The target is a BLUF domain-containing protein from Brevundimonas, a member of a family that senses blue light using flavin. The site lies where a helix runs beside strands, close to the start of the chain, and the binder is a nanobody.

Target sequence: MARSLERLAYRSRATVSVDSLLLIADVLAVSQRNNRRDGVSGALTYSDGVFFQVVEGYPEDLDRLLRRLSEDPRHSAITIVHRAPVAGRLFGEWSMTAPRIAPDLAPAMKKAVEESDIAPSLAIETLRRLATASPQAD

Starting nanobody: EVQLVESGGGLVQAGGSLGLSCSASGLTSSLVFMGWYRQAPGKQREFVARITSNGGAVYADTVKGRFTISRDNAKNTVYLQMNSLKPEDTAVYYCSSLSRTVNWYWGQGTLVTVSS

Here is the predicted structure of the unmutated complex.
């Protein structure tokens, strides 16, 4: 009997005004460590103070992730835009990846994040395409 | 801002069945899911089942195939049908929900006792 895999997508605001590369690197390193421990996979993007994150895992592991996120001082205004059971992982190659986004693609990703309340599947797929096109070692 | 009211608990013999229900009131449009957690004496609260507004259901491994969660969106009510009950299912069952802003809501709990 297959275990119930879920995908969770959420936005949050960064609580500090720091260099975007340093902030992303710190969030990424913590996420990679926690996700590796918990069997979670995912990707994130950051633009103009807003994180968008997509993670995949089992129900209890994602519940713990959300509790940790609620206590994390680097994030505020957390908004879940999608949580649903899924048949397979889209980001299974990474415990967490933060794909580099070419400047000509950045507006499309930003718009997809801004509209993720209405069209979460498009935001998730856009991030998946960018993660595949610009792979990073985990 | 959201209130959850459970019903349906009780005493049942092993192998038996029991149905729980939970009605939500208040700002229910902000809820990502409704579901059930349980806590046996001396143990941590654990996930049982949840369902989203569009019908996606997720179950803990220990209850798959025996429990079914369902939803009546018009009444903002979720149901947990528990079949093939075992003494290990004895617990206080809590209705729970999670808002988009990561606020957890809990019902008062209803006791389910499964005798051997």
């Amino acid at each position: 009997m297959a275990r119930s895999l879920e995908r969770l997508a959420y936005r949050s605001r960064a609580t500090v005004s720091v260099d975007s590369l340093l902030l992303i690197a710190d969030v990424l390193a913590v996420s990679q460590r926690n996700n590796r421990r918990d069997g979670v996979s995912g990707a994130l993007t950051y633009s103009d103070g807003v994180f968008f994150q997509v993670v995949e895992g089992y129900p209890e592991d994602l519940d713990r992730l959300l509790r940790r996120l609620s206590e994390d001082p680097r994030h505020s205004a957390i908004t879940i835009v999608h949580r649903a059971p899924v048949a397979g992982r889209l980001f299974g190659e990474w415990s967490m990846t933060a794909p580099r986004i070419a400047p000509d693609l950045a507006p499309a990703m930003k718009k997809a994040v801004e509209e993720s309340d209405i069209a979460p599947s498009l935001a998730i797929e856009t991030l998946r395409r960018l993660a595949t096109a610009s792979p990073q070692a985990d | 801002e959201v209130q959850l009211v459970e019903s349906g608990g009780g005493l049942v013999q092993a192998g038996g069945s029991l149905g729980l229900s939970c009605s939500a009131s208040g700002l229910t449009s902000s809820l990502v899911f409704m579901g059930w957690y349980r806590q046996a004496p001396g143990k941590q609260r654990e996930f049982v089942a949840r369902i989203t507004s569009n019908g996606g259901a997720v179950y803990a491994d220990t209850v798959k195939g025996r429990f079914t969660i369902s939803r009546d969106n018009a009444k903002n009510t979720v149901y947990l049908q528990m079949n093939s009950l075992k003494p290990e299912d004895t617990a206080v069952y809590y209705c729970s929900s999670l808002s988009r802003t990561v606020n957890w809501y809990w019902g008062q709990g209803t006791l389910v006792t499964v005798s051997s």

Nothing here has been measured: the structures and all effects on binding are a model's predictions. Residues are numbered sequentially along each chain, not by an antibody scheme.

The target's helix presents P59, E60, D63, L66 and R67. Beside it lie E6 and the stretch from I78 to P85, with A2, R3 and S4 nearby. The nanobody meets this surface with its framework as well as its CDR loops. Each trial alters the template, meaning the best design so far, and is compared with it.

## Trial 1: position 54

The binder's N54, in CDR2, has no steady contact with the target. What does N54→E do?

Predicted affinity rises, and the change enters the template. E54 makes no steady contact either, but the binder's R100 gains a salt bridge with the target's D117. The added negative charge may act indirectly, though the contacts do not show how.

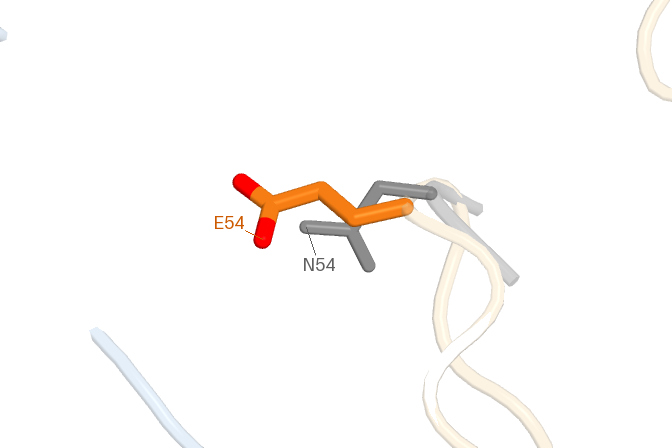
N54→E with no target residue close enough to draw, in the close-up colours of gray for old side chains, orange for new ones and blue for the target. Each close-up shows one of several predicted models, with close polar atoms joined by dashes; only those that persist from model to model count as bonds in the text.

## Trial 2: position 28

The binder's T28, in CDR1, also lacks a steady partner on the target. What follows from T28→V, which swaps a hydroxyl for a methyl group?

Predicted affinity is about the same, so the template keeps threonine. V28 finds no steady contact, and in this design a swap of similar shape away from the target seems to matter little.

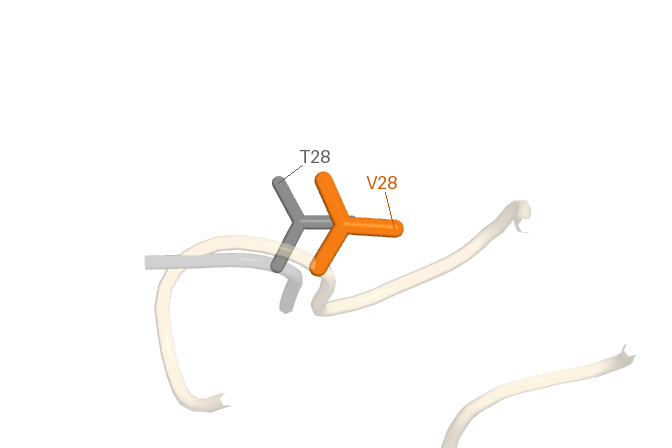
T28→V, with no target residue near enough to be shown.

## Trial 3: position 50

In CDR2, the binder's R50 forms salt bridges with the target's E6 and D63, while lying near the like charge of the target's R83. How does R50→T fare?

Predicted affinity falls sharply, and R50 stays. The model can no longer place the nanobody with confidence. Threonine is short and neutral, so it probably cannot reach either acid, and relief from repulsion does not appear to make up the loss.

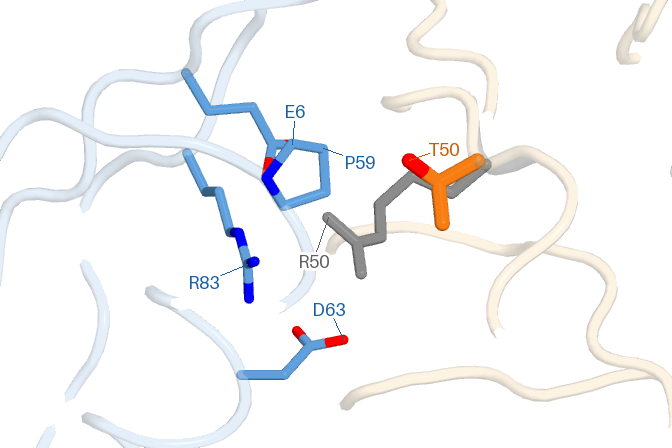
R50→T laid onto the template's pose, with target residues E6, P59, D63 and R83.

## Trial 4: position 56

The binder's G56, in CDR2, only grazes the target's P85. What happens when G56→S gives it a side chain?

Predicted affinity is lower, and the template retains glycine. S56 does pack against P85, but the binder's V58 loses its contact with the target's S4. Serine may nudge the loop, so that a contact gained in one place costs another nearby.

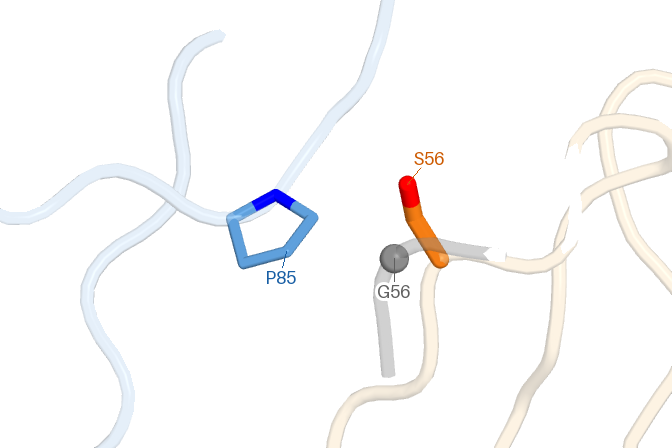
G56→S beside the target's P85.

## Trial 5: positions 32 and 98

The binder's V32 in CDR1 and L98 in CDR3 both rest against the target's I80. What comes of shrinking one and enlarging the other, with V32→A and L98→F?

Predicted affinity is much lower, and neither change is kept. No reliable pose emerges. Alanine could leave a gap beside I80, or the rigid phenylalanine ring could crowd it. Because the changes come together, their effects cannot be separated.

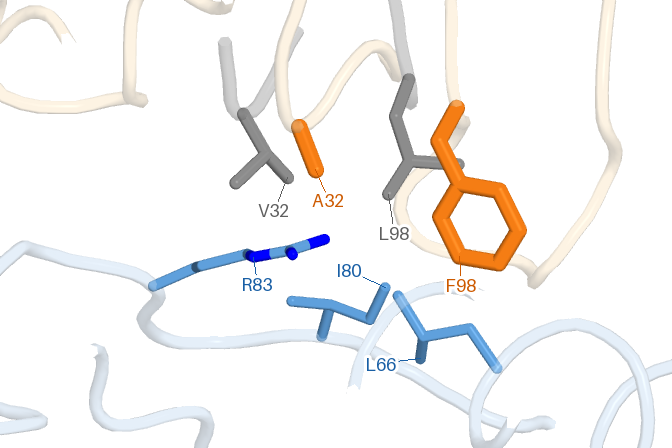
V32→A and L98→F, with target residues L66, I80 and R83.

## Trial 6: position 100

The binder's R100, in CDR3, hydrogen-bonds to the backbone of the target's I80, including a bond from its own backbone, and forms a salt bridge with the target's D117. What is the effect of R100→T?

Predicted affinity drops steeply, so arginine remains. The variant's position on the target is uncertain. Threonine could in principle keep the bond between backbones, but it lacks arginine's reach and charge, and its branching close to the main chain may alter the loop's shape.

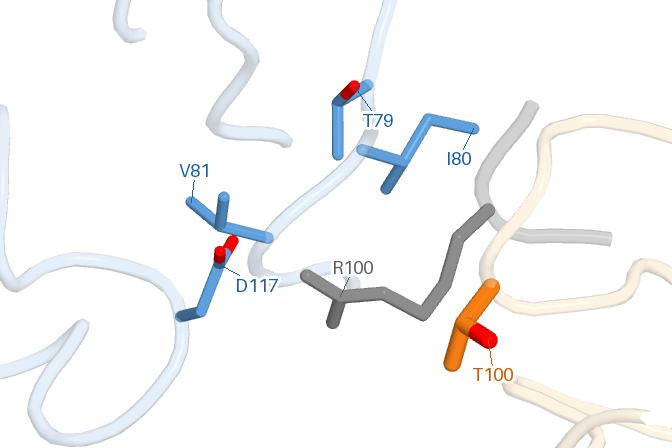
R100→T laid onto the template's pose, with target residues T79, I80, V81 and D117.

## Trial 7: position 50

The binder's R50 still bridges the target's E6 and D63, close to the target's R83. How does R50→N, which offers a neutral amide, compare?

Again predicted affinity falls a long way, and the template is unchanged. The model settles on no convincing complex. Asparagine can donate hydrogen bonds, but like threonine it may be too short to engage the acids from here.

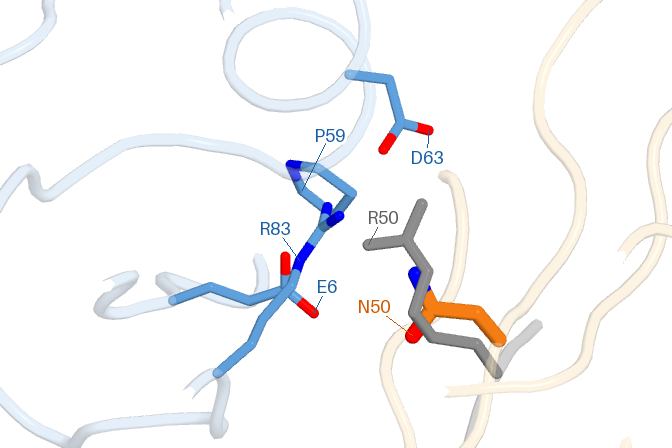
R50→N among target residues E6, P59, D63 and R83.

## Trial 8: positions 33 and 50

The binder's F33, in CDR1, packs against the target's R83, while the binder's R50 pairs with the target's E6 and D63. What do F33→T and R50→H do together?

Predicted affinity rises greatly, and both changes join the template. T33 still packs on R83, and H50 hydrogen-bonds to E6 in place of the two salt bridges. The binder's V32 now also reaches the target's R83, and the binder's W104 gains contact with the target's R67.

Histidine extends farther than threonine or asparagine and is usually neutral, so it may hold E6 without repelling R83. The smaller residue at 33 may also let the surfaces settle closer. Neither change is tested alone, so the credit belongs to the pair.

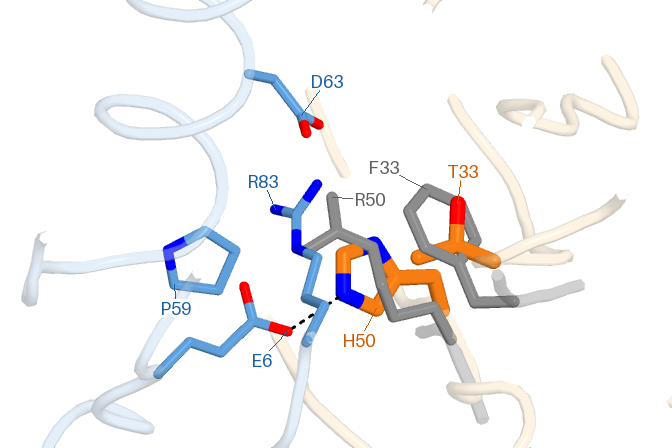
F33→T and R50→H, with target residues E6, P59, D63 and R83.

## Trial 9: position 28

In the present template, the binder's T28 still has no steady target contact. What does T28→V do in this setting?

This time predicted affinity is far lower, and threonine stays. V28 has no steady contact, yet the binder's V32 loses its packing against the target's R83. A shift in CDR1 could be responsible, although the contacts hardly explain so large an effect. A change that is neutral in one design need not be neutral in another.

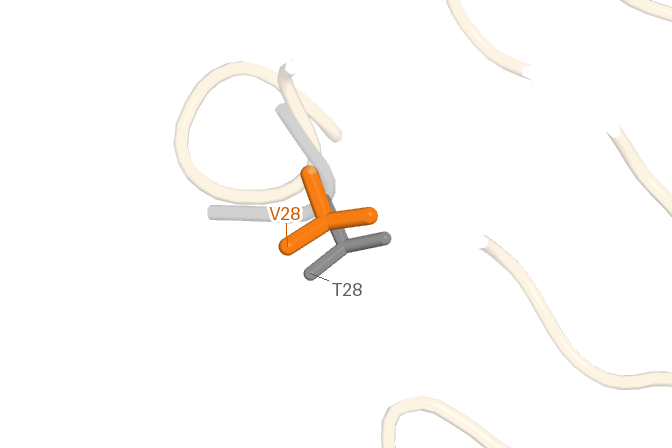
The T28→V change, with no target residue within drawing distance.

## Trial 10: positions 98 and 101

In CDR3, the binder's L98 packs against the target's I80, and its T101 just brushes the target's I78. What results from L98→Q with T101→I?

The pair brings a large fall in predicted affinity and is discarded. The nanobody cannot be docked with confidence. Glutamine puts a polar amide against a hydrophobic side chain, which is a plausible cost, but isoleucine at 101 could also disturb the loop.

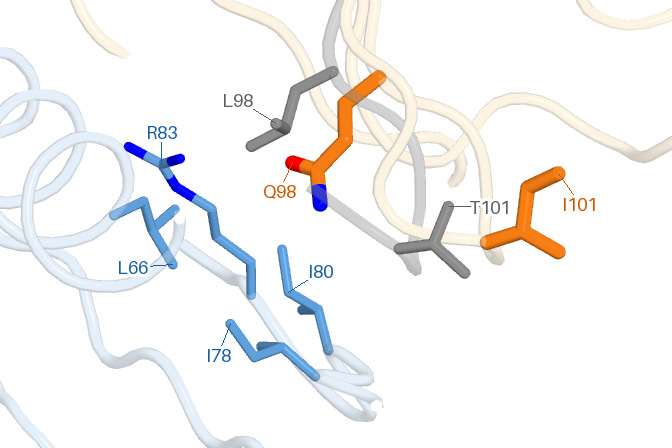
L98→Q and T101→I laid onto the template's pose, with target residues L66, I78, I80 and R83.

## Trial 11: position 104

The binder's W104, in CDR3, lies against D63 and R67 on the target's helix. How does the smaller ring of W104→F fare?

Predicted affinity is higher, and F104 is carried forward. It keeps both contacts and adds the target's L66, while the binder's Y59 gains a backbone hydrogen bond to the target's S4. The compact ring probably fits more closely against the helix, where leucine offers it a nonpolar partner.

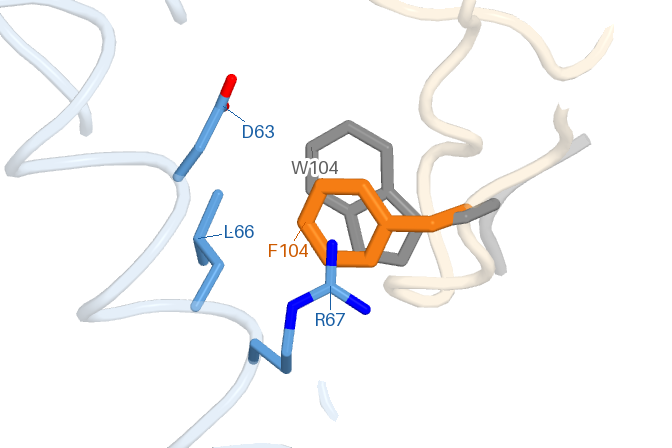
W104→F against target residues D63, L66 and R67.

## Trial 12: position 32

The binder's V32 packs against both I80 and R83 of the target. What happens when V32→L lengthens it by one carbon?

Predicted affinity falls heavily, so the template keeps valine. The model finds no dependable binding pose. Both side chains are hydrophobic, which points to shape as the cause: the space seems to suit valine's short, branched form.

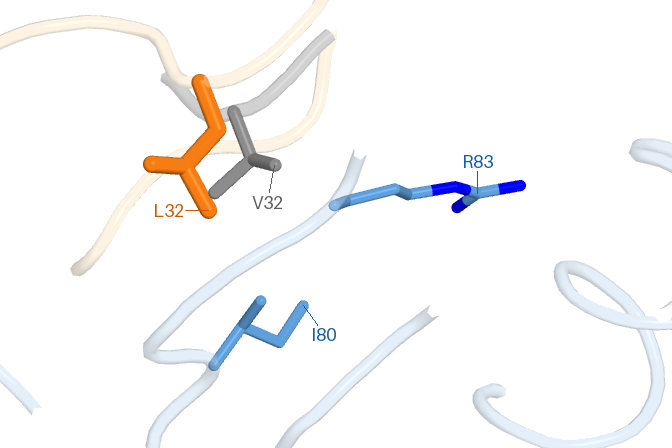
V32→L laid onto the template's pose, with target residues I80 and R83.

## Trial 13: position 104

The binder's F104 covers the target's D63, L66 and R67. What does a negative charge do here, with F104→D?

Predicted affinity is much lower, and F104 remains. The complex is no longer confidently modelled. Although aspartate might pair with R67, it would also sit near the like charge of D63 and give up the broad packing surface that tryptophan and phenylalanine both supply.

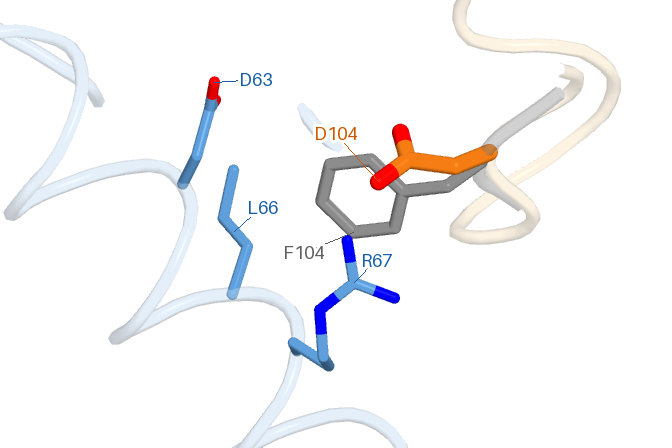
F104→D laid onto the template's pose, with target residues D63, L66 and R67.

## Trial 14: position 56

The binder's G56 makes only glancing contact with the target's P85. What follows from the hydrophobic side chain of G56→L?

There is a steep fall in predicted affinity, and glycine is retained. The pose shifts, leaving L56 without a steady contact. The binder's T33, F47 and Y59 lose their contacts with the target's R83, E60 and S4, respectively. As with serine, the loop may be adjusting to the new residue at the expense of other contacts.

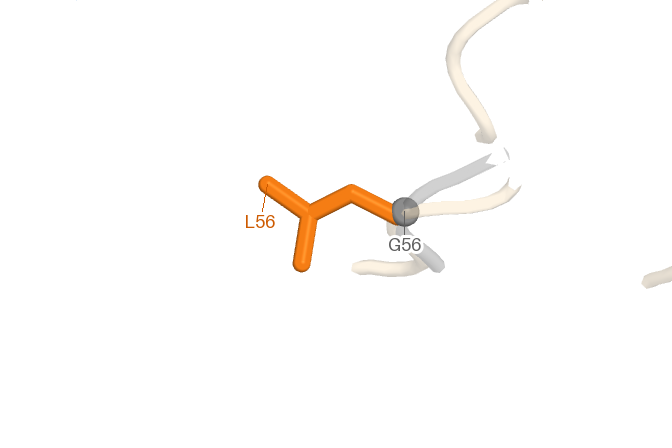
G56→L with the old binder laid onto the new pose and no target residue close enough to draw.

## Trial 15: positions 33 and 100

The binder's T33 packs on the target's R83, and the binder's R100 hydrogen-bonds to the backbone of the target's I80. What do T33→L and R100→Y do together?

Predicted affinity ends up far lower, and both changes are dropped. No trustworthy pose is found. Leucine may fit poorly against R83, while tyrosine, like threonine earlier, may fail to support the bonds to I80. Either change could account for the result.

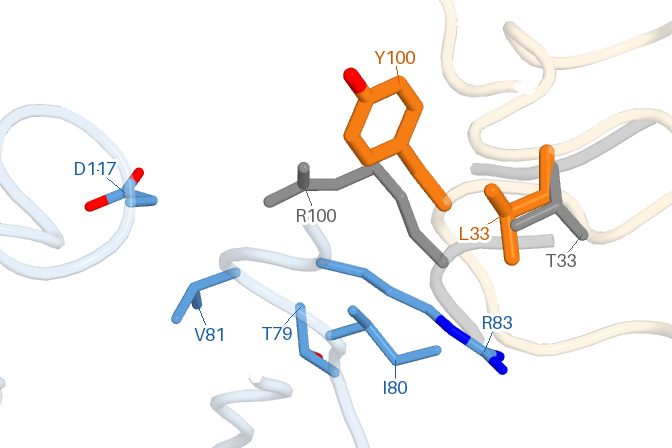
T33→L and R100→Y laid onto the template's pose, with target residues T79, I80, V81, R83 and D117.

## Trial 16: positions 56 and 59

In CDR2, the binder's G56 skims the target's P85, and its Y59 makes a backbone hydrogen bond to the target's S4. What is the effect of G56→F with Y59→T?

Predicted affinity is essentially unchanged, so the template stands. F56 packs against P85, T59 preserves the backbone bond, and the binder's Y37 gains contact with the target's E60. Aromatic rings often sit well on proline, which may explain why phenylalanine is tolerated, though the change at 59 could be compensating. Bulk alone therefore does not explain the earlier losses at 56.

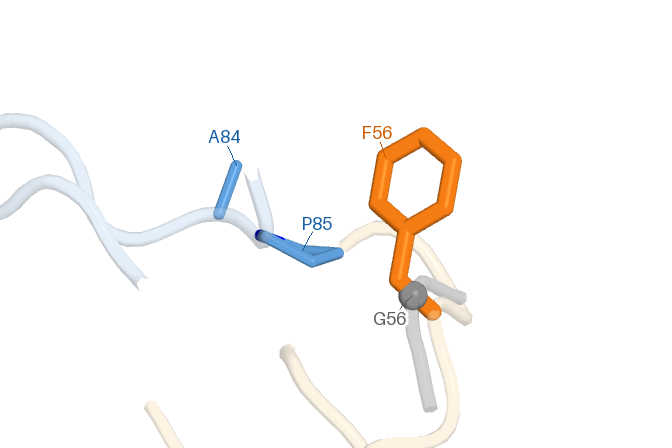
G56→F beside target residues A84 and P85.

## What the predictions favor

The best design is the template from trial 11, carrying F33→T, R50→H, N54→E and W104→F. Its predicted affinity is much higher than that of the starting nanobody, and its interface is modelled with confidence.

Final nanobody: EVQLVESGGGLVQAGGSLGLSCSASGLTSSLVTMGWYRQAPGKQREFVAHITSEGGAVYADTVKGRFTISRDNAKNTVYLQMNSLKPEDTAVYYCSSLSRTVNFYWGQGTLVTVSS

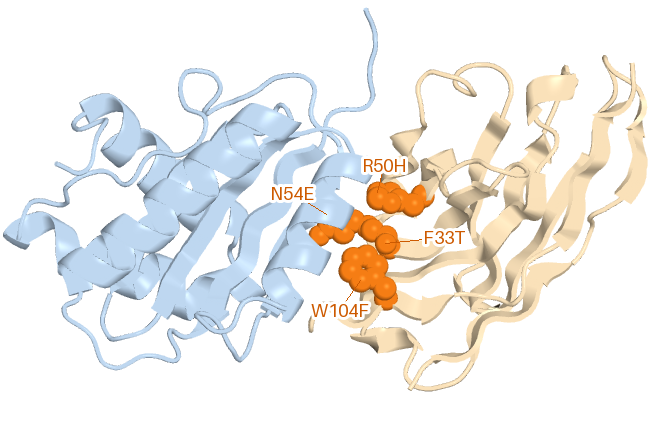
The whole final complex, with the target in pale blue, the binder in pale orange and side chains that differ from the start as orange spheres.

The predictions favor closely fitted nonpolar side chains around the target's I80, supplied by the binder's V32, L98 and V102. The binder's R100 bonds to the backbone of I80, and arginine is favored there over threonine. Against the target's D63, L66 and R67, binder position 104 does best with an aromatic ring, phenylalanine ahead of tryptophan. Near the target's E6 and R83, the preferred binder pair is H50, a hydrogen-bond partner for E6, with a small T33. Glutamate is favored at binder position 54 despite making no steady contact.

Several contacts from unchanged residues complete the interface. The binder's Y37 hydrogen-bonds to the target's D63, its F47 and V58 pack around the target's P59, and its Y59, D61 and K64 hold the target's S4, R3 and A2.

In the binder, the predictions argue against leucine at 32, short polar residues at 50, aspartate at 104, serine or leucine at 56, and valine at 28 once T33 and H50 are present. Overall, this target appears to favor side chains that fit its surface while leaving neighbouring contacts intact.